# Holding a greasy surface: a nanobody against a ferroxidase

How do you grip a surface that is largely greasy, yet edged with polar and charged groups? Oily side chains want to be buried against other oily side chains, while a charge dislikes being buried without a partner. A binder here has to satisfy both demands at once, with only a few loops to do it.

Our target is a ferroxidase from flowering plants, possibly one domain of a longer protein. The binder is a nanobody, a single antibody domain that makes its contacts mostly through three loops, CDR1, CDR2 and CDR3. Everything below, structures and binding outcomes alike, is computed from modelled complexes, not measured, so whether any of these designs really binds is unknown. Residues are numbered sequentially along each chain as shown.

Target: MFPTFPLTLQNQVLTLRLGELGTYVVNKQAPNRQIWLSSPVSGPSRFDWDAPTNCWIYRRTGANLVELLEKEIGELCGTPVELS

Starting nanobody: QVQLVESGGGSVQAGGSLRLSCAASGSTSSIFSYGWFRQAPGKEREGVAALLPFFGSTYYANSVKGRFTVSLDNAKNTVYLQMNSLKPEDTALYYCAATLTFALHPLVPEEYQYWGQGTQVTVSA

A model of the two together, with the target as the first chain:
Amino acid sequence: MFPTFPLTLQNQVLTLRLGELGTYVVNKQAPNRQIWLSSPVSGPSRFDWDAPTNCWIYRRTGANLVELLEKEIGELCGTPVELS
Amino acid sequence: QVQLVESGGGSVQAGGSLRLSCAASGSTSSIFSYGWFRQAPGKEREGVAALLPFFGSTYYANSVKGRFTVSLDNAKNTVYLQMNSLKPEDTALYYCAATLTFALHPLVPEEYQYWGQGTQVTVSA
């Protein structure tokens, strides 16, 4: 059973609410082709579009945005989460 | 509320191509993920491809990588699945799906809230 969490998508902003565990806010910065993440776990970070892999890459680690969310949300919920 | 209507299915010989379309209507600006799924007789429904509109990222099952391409026309709210180099093993009923909730596993059918009726793809040897 995979967790289902409320989210909103409005004006290039995705908000994911995990209740008492915190709130993720993901902002598209279209002019720079960046996504800015506000994480209740890791704080702010920036992801750049990586055309060869068609994903958003966290430059520090090379991880894509979805992989980072999988890791952090899995830790917060205490349940392993697997993407692809 | 989201409604999904697939089209473009049919019969083709191995090595051929087909392009599936999925027209979405309703709360389409709130869609987190579109998915293409397929179900062959006697098998479980399996993920084929997915596209996350907000991120622009795409995902593919290993069995279709390099042969299938998912894309989205935002202006028409229509998702496409371009299927090239088709094999008899690709024969299945193909479904379009969408979810408004956060999907950590975009190729897992249980993550999806809304489903089309399906379109048949038959690939003959």
């Amino acid at each position: 059973m995979f967790p289902t969490f409320p989210l909103t998508l409005q004006n290039q902003v995705l908000t994911l609410r995990l209740g008492e565990l915190g709130t993720y806010v993901v902002n598209k910065q279209a002019p720079n082709r960046q996504i800015w993440l506000s994480s209740p776990v890791s704080g702010p970070s920036r992801f750049d579009w990586d055309a060869p892999t068609n994903c958003w890459i966290y430059r520090r680690t090379g991880a894509n945005l979805v992989e980072l969310l999988e890791k952090e949300i899995g830790e917060l919920c205490g349940t392993p989460v697997e993407l692809s | 509320q989201v409604q999904l209507v697939e089209s473009g299915g049919g019969s083709v010989q191995a090595g051929g191509s087909l392009r599936l379309s999925c027209a979405a209507s309703g709360s389409t600006s709130s869609i987190f993920s579109y998915g293409w799924f397929r179900q062959a007789p006697g098998k479980e429904r399996e993920g084929v491809a997915a596209l996350l509109p907000f991120f622009g990222s795409t995902y593919y099952a290993n069995s279709v990588k390099g042969r299938f391409t998912v894309s989205l026309d935002n202006a028409k709210n229509t998702v496409y699945l371009q299927m090239n180099s088709l094999k008899p093993e690709d024969t299945a009923l193909y479904y379009c799906a969408a979810t408004l909730t956060f999907a950590l596993h975009p190729l897992v059918p249980e993550e999806y809230q809304y489903w089309g009726q399906g379109t048949q793809v038959t690939v003959s040897a």

The starting design is our first current lead. Each candidate changes it by one or two mutations, and replaces it only if the predicted binding improves.

## The tips of CDR3 and CDR2

Begin with the binder's Phe102, in CDR3, which sits against the target's Leu7, Leu16 and Ile73. If I introduce Phe102→Trp, a larger aromatic, is binding predicted to go down? Yes, it drops, and the lead stays as it was. The phenylalanine was surrounded by oily side chains. The model cannot place the tryptophan reliably, so its new contacts can't be read; perhaps the bulkier ring is hard to fit in the same space.

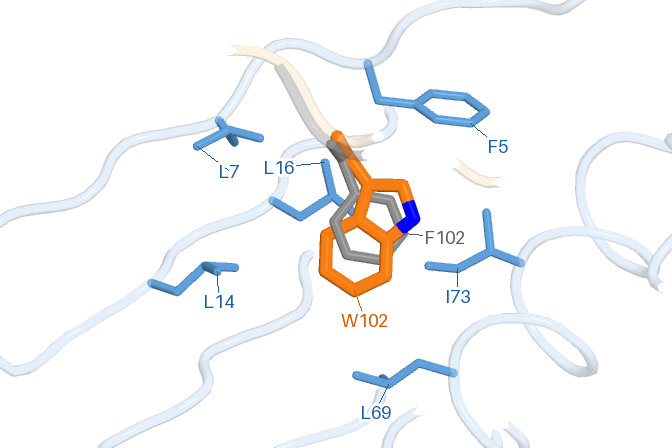
Close-up of Phe102→Trp, with the old side chain in gray, the new one in orange, and target residues including Leu7, Leu16 and Ile73 in blue. The close-ups each come from a single predicted structure, whose polar contacts are dashed; some don't hold up in repeat predictions, and the text doesn't count them.

Now take two positions together: Phe54→Tyr in CDR2 plus Phe102→Ile in CDR3. Gain, loss or neutral for predicted binding? Loss, and the pair is not kept. In the lead, Phe54 lies over target residues Leu9, Gln12, Val13, Leu14, Val26 and Lys28, and its backbone hydrogen-bonds to Lys28. Neither replacement gets a trustworthy placement. Tyrosine adds a polar hydroxyl and isoleucine gives up an aromatic ring, but since they arrive together, we can't say which does the harm.

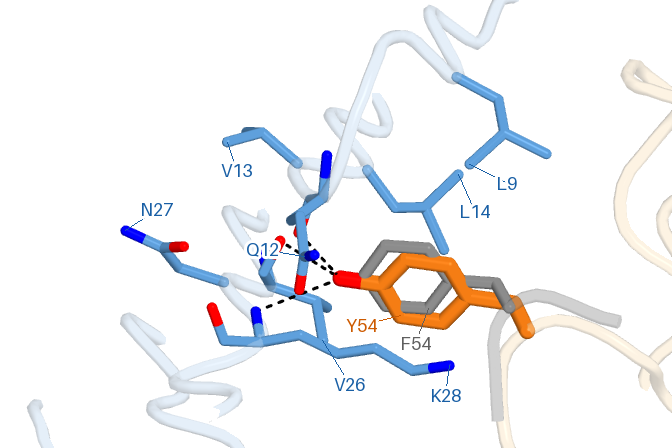
Close-up of Phe54→Tyr, with target residues including Leu9, Leu14 and Lys28.

## Position 56 and the far end of CDR3

Next to these aromatics in CDR2 is the binder's Gly56, which has no side chain and only grazes the target's Trp49 and Trp56. Would Gly56→Glu be a step backward for this binder? No, a step forward in the predictions, and it becomes the current lead. The new glutamate forms a salt bridge with the target's Lys28 and Arg33 and rests against Trp49. A negative charge facing two positive ones is a likely reason for the gain.

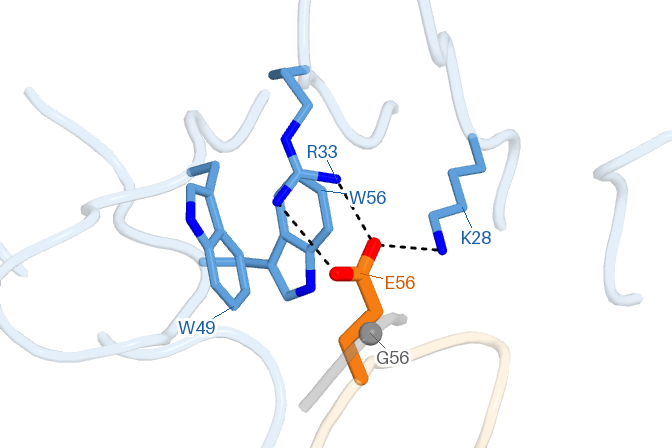
Close-up of Gly56→Glu, with target residues Lys28, Arg33, Trp49 and Trp56.

At the other end of CDR3, the binder's Pro106 touches the target's Leu83. Rate Pro106→Val: does it help, hurt, or do nothing? It is predicted to help, and it joins Glu56 in the lead. Valine keeps the contact with Leu83 and adds a backbone-to-backbone hydrogen bond with the target's Glu82. Proline has no backbone N–H to offer, so freeing the backbone may be what matters. The neighbouring His105 also gains a contact with the target's Pro80.

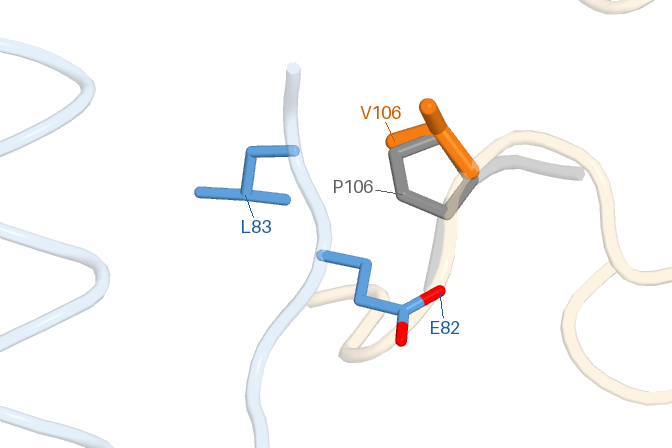
Close-up of Pro106→Val, with target residues Glu82 and Leu83.

What if we go back on ourselves, with valine still at 106? Does Glu56→Gly favour binding or disfavour it? It disfavours it, the model says, so the glutamate stays. The salt bridge to target residues Lys28 and Arg33 vanishes, along with the contact to Trp49, leaving the glycine just brushing the target's Asn54. Position 56 has now been tested in both directions, and both answers agree with the charge-pairing idea.

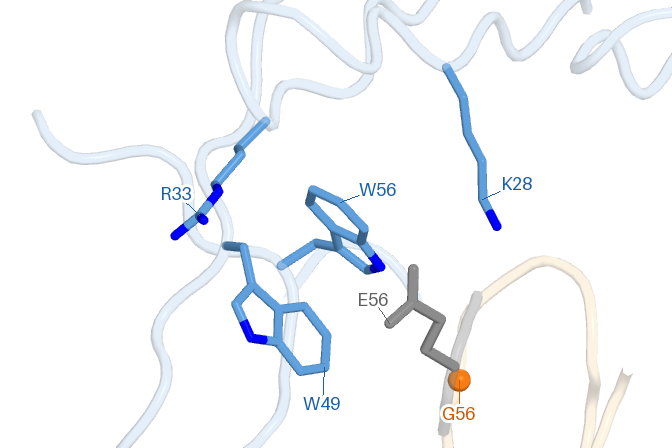
Close-up of Glu56→Gly, with target residues Lys28, Arg33, Trp49 and Trp56.

Return to CDR3 with Phe102→Leu plus His105→Gly. If I introduce both, does predicted binding go down? Yes, and by a large margin; the lead is unchanged. Phe102 had been touching the target's Leu7, Leu16, Ile73 and Leu83, whereas Leu102 reaches only Phe5 and Leu16. His105 had used its side chain to hydrogen-bond to the backbone of the target's Pro80. Gly105 has no side chain to do that, though its backbone bonds to that of Glu82. Both changes shed contact, and the combination doesn't tell us how to share the blame.

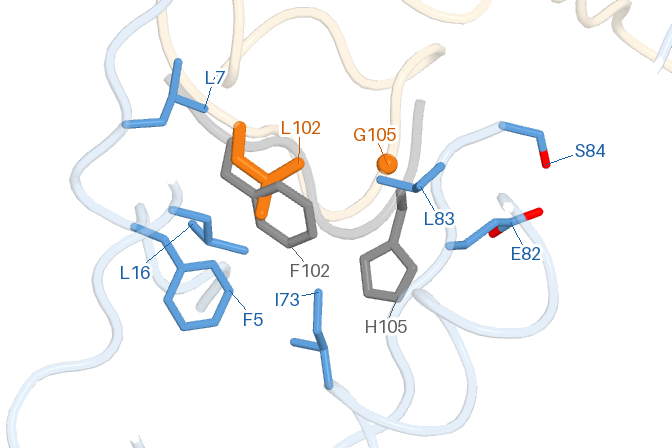
Close-up of Phe102→Leu plus His105→Gly, with target residues including Phe5, Leu16, Ile73 and Glu82.

## The CDR2 aromatic and its CDR1 neighbours

Consider the binder's Phe55, in CDR2. Its ring is set among the target's Leu14, Leu65, Val66 and Leu69, and its backbone hydrogen-bonds to Trp56. Label Phe55→Arg: predicted gain, loss, or neutral? Loss, and a large one, so phenylalanine remains. No reliable placement emerges for the arginine. A plausible reading is that a charged chain is a poor substitute for an oily ring in such greasy company.

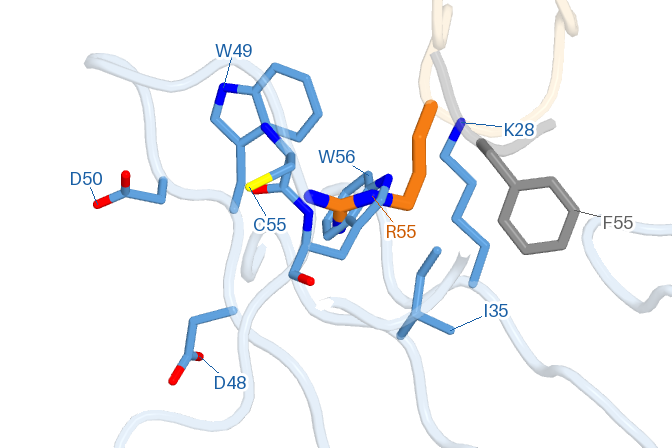
Close-up of Phe55→Arg, the variant laid onto the earlier design's pose, with target residues including Ile35, Trp49 and Trp56.

Perhaps the trouble is only charge? Then try oily replacements: Phe32→Leu in CDR1 plus Phe55→Met in CDR2. Would this pair be a step backward? Yes, predicted binding worsens greatly, and the lead holds. Phe32 had been lying against the target's Leu7, Leu14 and Leu83, with Phe55 in the pocket just described. Neither new side chain is placed with confidence. Both keep their oily character but lose an aromatic ring, which may be the cost, though the pair can't show at which position.

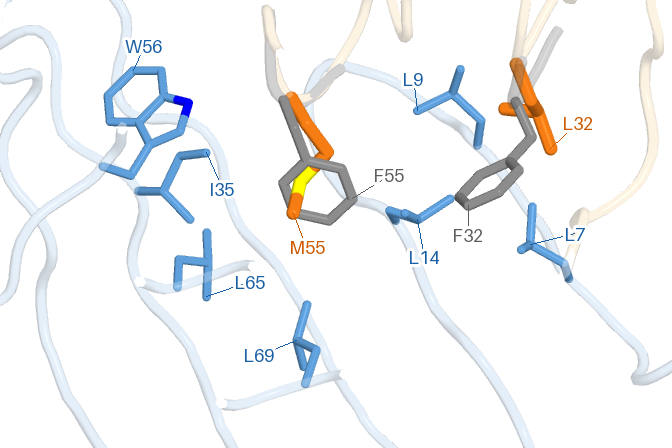
Close-up of Phe55→Met plus Phe32→Leu, with target residues including Leu7, Leu14, Trp56 and Leu65.

Beside Phe32 in CDR1 is the binder's Ile31, which only skims the target's Leu9. Rate Ile31→Val, a trim of one carbon: helps, hurts, or neutral? It helps, according to the prediction, and valine enters the current lead. Why? The contacts don't say: Val31 skims Leu9 just as isoleucine did.

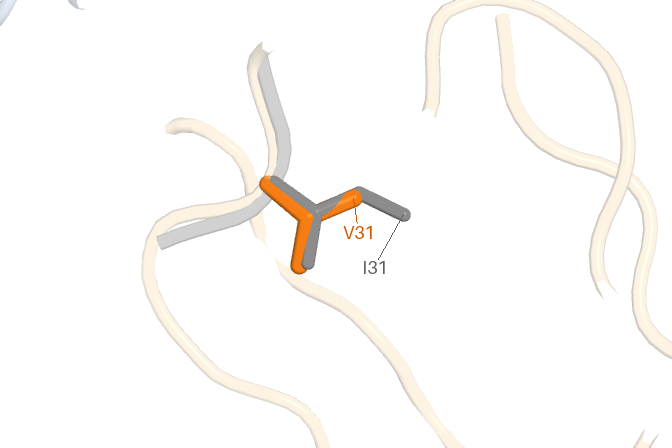
Close-up of Ile31→Val, where no target residue is close enough to be drawn.

Back to Phe55. Does Phe55→Pro favour binding or disfavour it? It strongly disfavours it in the model, and the mutation is dropped. The proline has no dependable placement, so we can only note what phenylalanine supplied: an oily ring against the target's Leu14, Leu65, Val66 and Leu69. Proline is smaller and not aromatic, so it probably can't fill that role.

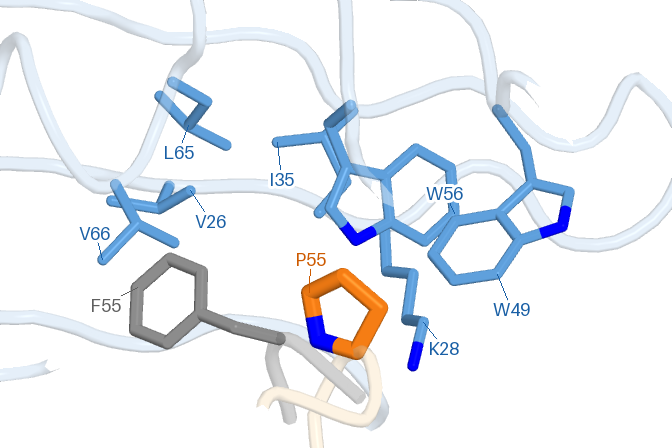
Close-up of Phe55→Pro, the variant laid onto the earlier design's pose, with target residues including Ile35, Trp56, Leu65 and Val66.

A sharper question, then: if I introduce Phe55→Ile, oily and uncharged, does predicted binding still go down? Yes, again by a lot, and the lead keeps its phenylalanine. This time the new residue can be seen. Ile55 retains the backbone hydrogen bond to the target's Trp56 but loses the side-chain packing on Leu14, Leu65, Val66 and Leu69. So that hydrogen bond is not enough by itself, and the ring's broad oily contact appears to matter.

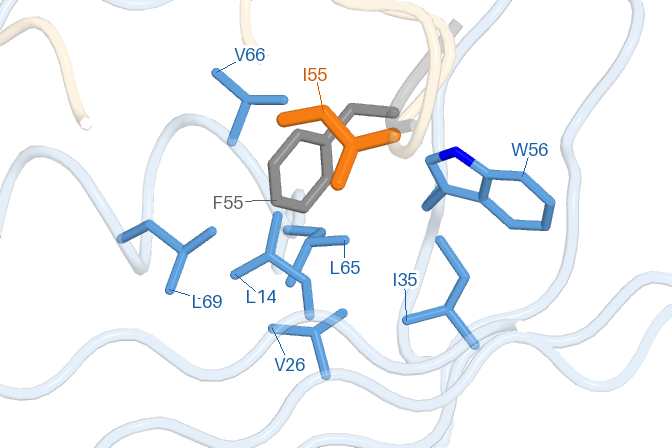
Close-up of Phe55→Ile, with target residues including Leu14, Trp56, Leu65 and Leu69.

## The flanks: CDR3 and Tyr59

Move to two CDR3 positions: Ala103→Pro plus Glu111→Gln. Gain, loss, or neutral in predicted binding? Gain, and both are carried forward. Ala103 had merely approached the target's Leu83, while Pro103 makes proper contact with it. Glu111 had been touching Phe2, but Gln111 only nears Thr4. Elsewhere, the binder's Tyr59 picks up Leu83 and Phe102 picks up Val81, while Phe32 lets go of Leu83. The extra oily contact from proline is a tempting explanation, but the two mutations were never separated.

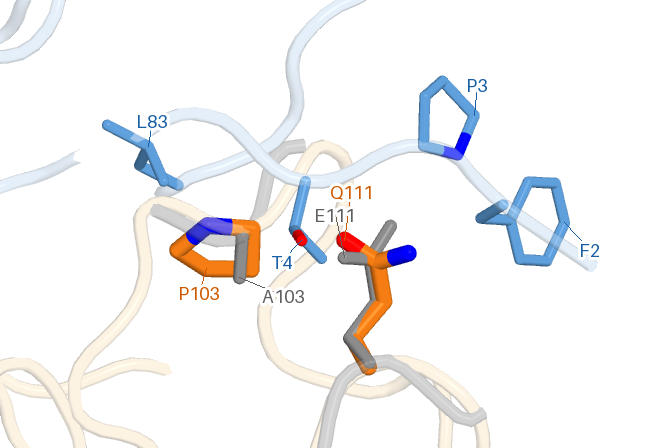
Close-up of Ala103→Pro plus Glu111→Gln, with target residues Phe2, Pro3, Thr4 and Leu83.

That binder Tyr59, at the edge of CDR2, now touches the target's Leu83 and Ser84. Would Tyr59→Glu be a step backward? No, more like standing still: predicted binding is about the same, and the lead is retained. Glu59 gives up Leu83 but keeps Ser84, and Thr101 loses its contact with the target's Thr4. These losses seem to cost little, perhaps because this edge can accept a polar side chain.

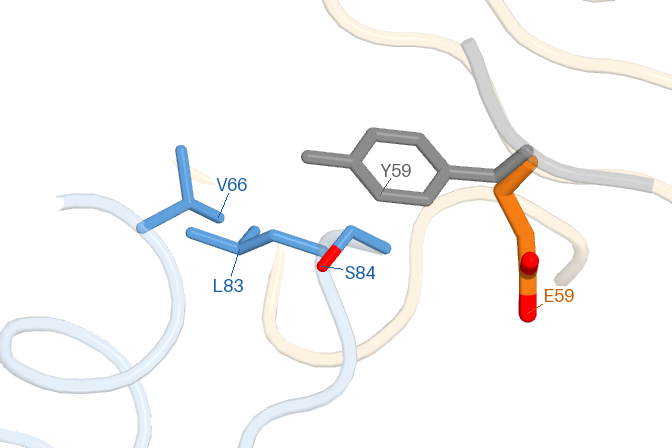
Close-up of Tyr59→Glu, with target residues Val66, Leu83 and Ser84.

In CDR3, rate Thr101→Ile plus Leu104→Gly: helps, hurts, or neutral? Neutral, by prediction, and neither is adopted. Ile101 still touches the target's Thr4. Gly104 loses the leucine's packing on Phe2 and Thr79 but keeps its backbone-to-backbone hydrogen bond with Glu82. That surviving bond may soften the loss, although a small gain at one position could also be hiding a small cost at the other.

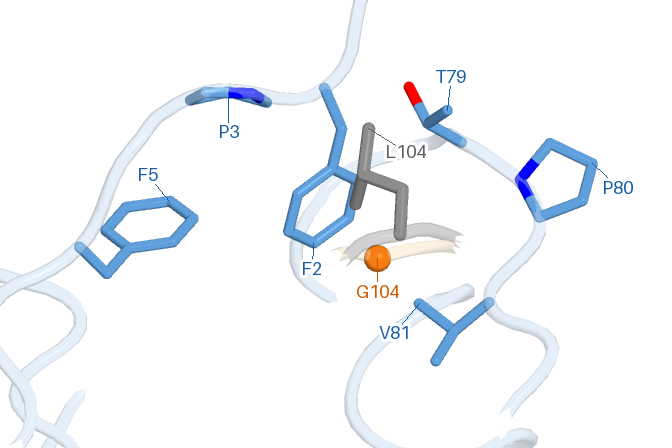
Close-up of Leu104→Gly, with target residues including Phe2, Phe5, Thr79 and Val81.

## CDR1 and the CDR3 edge

Phe32 has so far changed only alongside another residue. Alone, does Phe32→Asp favour binding or disfavour it? It disfavours it heavily in the model, and the lead stands. The phenylalanine rests on the target's Leu7 and Leu14, and the aspartate finds no confident placement. Putting a small negative charge where an oily ring met two leucines is a likely reason.

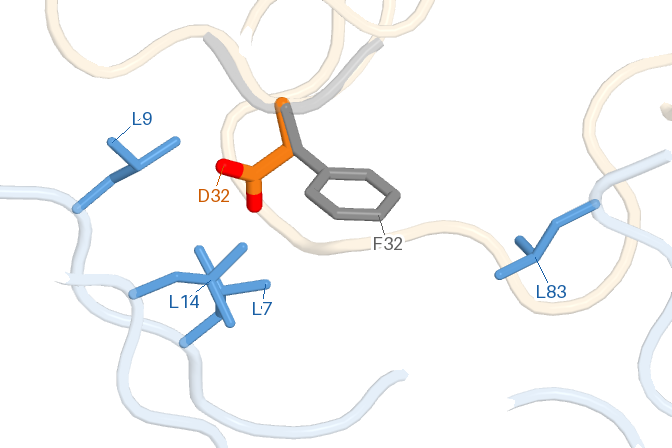
Close-up of Phe32→Asp, the variant laid onto the earlier design's pose, with target residues Leu7, Leu9, Leu14 and Leu83.

And if I introduce Thr101→Lys, does predicted binding go down? No, it holds steady, and the lead is not replaced. Lys101 touches the target's Thr4 just as threonine did. With the one contact preserved, a longer, charged side chain seems to be tolerated here.

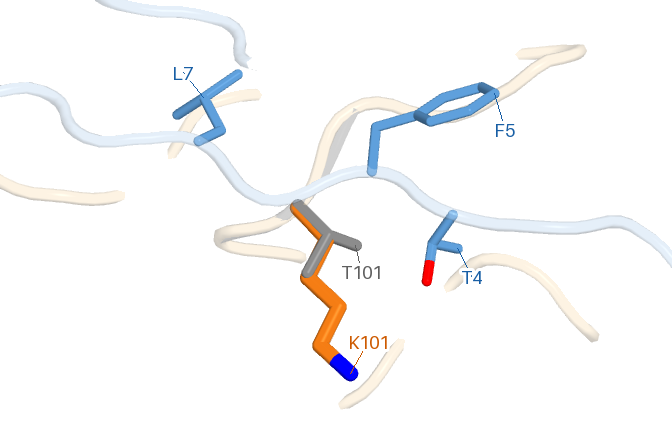
Close-up of Thr101→Lys, with target residues Thr4, Phe5 and Leu7.

## The resulting design

The best design overall is therefore the lead set by Ala103→Pro plus Glu111→Gln, which also carries Gly56→Glu, Pro106→Val and Ile31→Val. Its predicted binding is far better than that of the starting nanobody.

Final nanobody: QVQLVESGGGSVQAGGSLRLSCAASGSTSSVFSYGWFRQAPGKEREGVAALLPFFESTYYANSVKGRFTVSLDNAKNTVYLQMNSLKPEDTALYYCAATLTFPLHVLVPEQYQYWGQGTQVTVSA

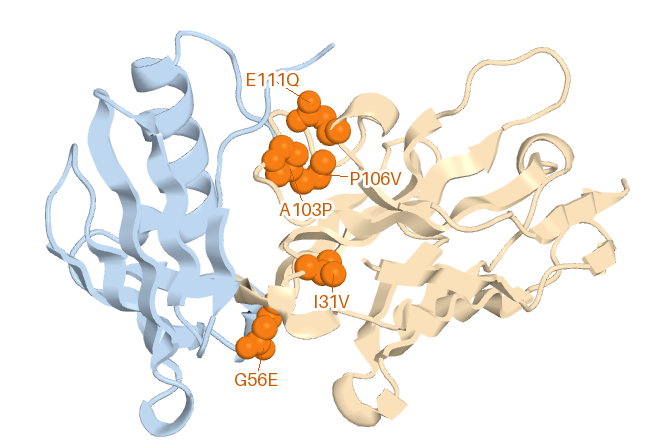
The whole final complex, with the target in pale blue, the binder in pale orange, and the side chains that differ from the start shown as orange spheres.

## What this target wants from a binder

The predictions favor an aromatic, oily core. Phe55 is the clearest case: arginine, proline and isoleucine each fail badly there, and methionine fails in a pair. Keep phenylalanine, facing the target's Leu14, Leu65, Val66 and Leu69. Phe32 also looks worth keeping against Leu7 and Leu14, since aspartate is very costly and leucine was part of a losing pair. At 102, phenylalanine outperforms tryptophan; isoleucine and leucine lost only in combinations, so the case against them is weaker. Phe54 makes many contacts, but its one replacement was also paired.

Around that core, the predictions favor a negative charge at 56, opposite the target's Lys28 and Arg33, and valine over proline at 106, where the backbone can bond with Glu82. Proline at 103 with glutamine at 111 helps as a pair, and valine at 31 helps for reasons the contacts leave open. Positions 59 and 101 look forgiving, and 104 may be too.

What to avoid? Placing charge in the greasy core, trading its phenylalanines for smaller side chains, and leaving the target's positive pair without a partner.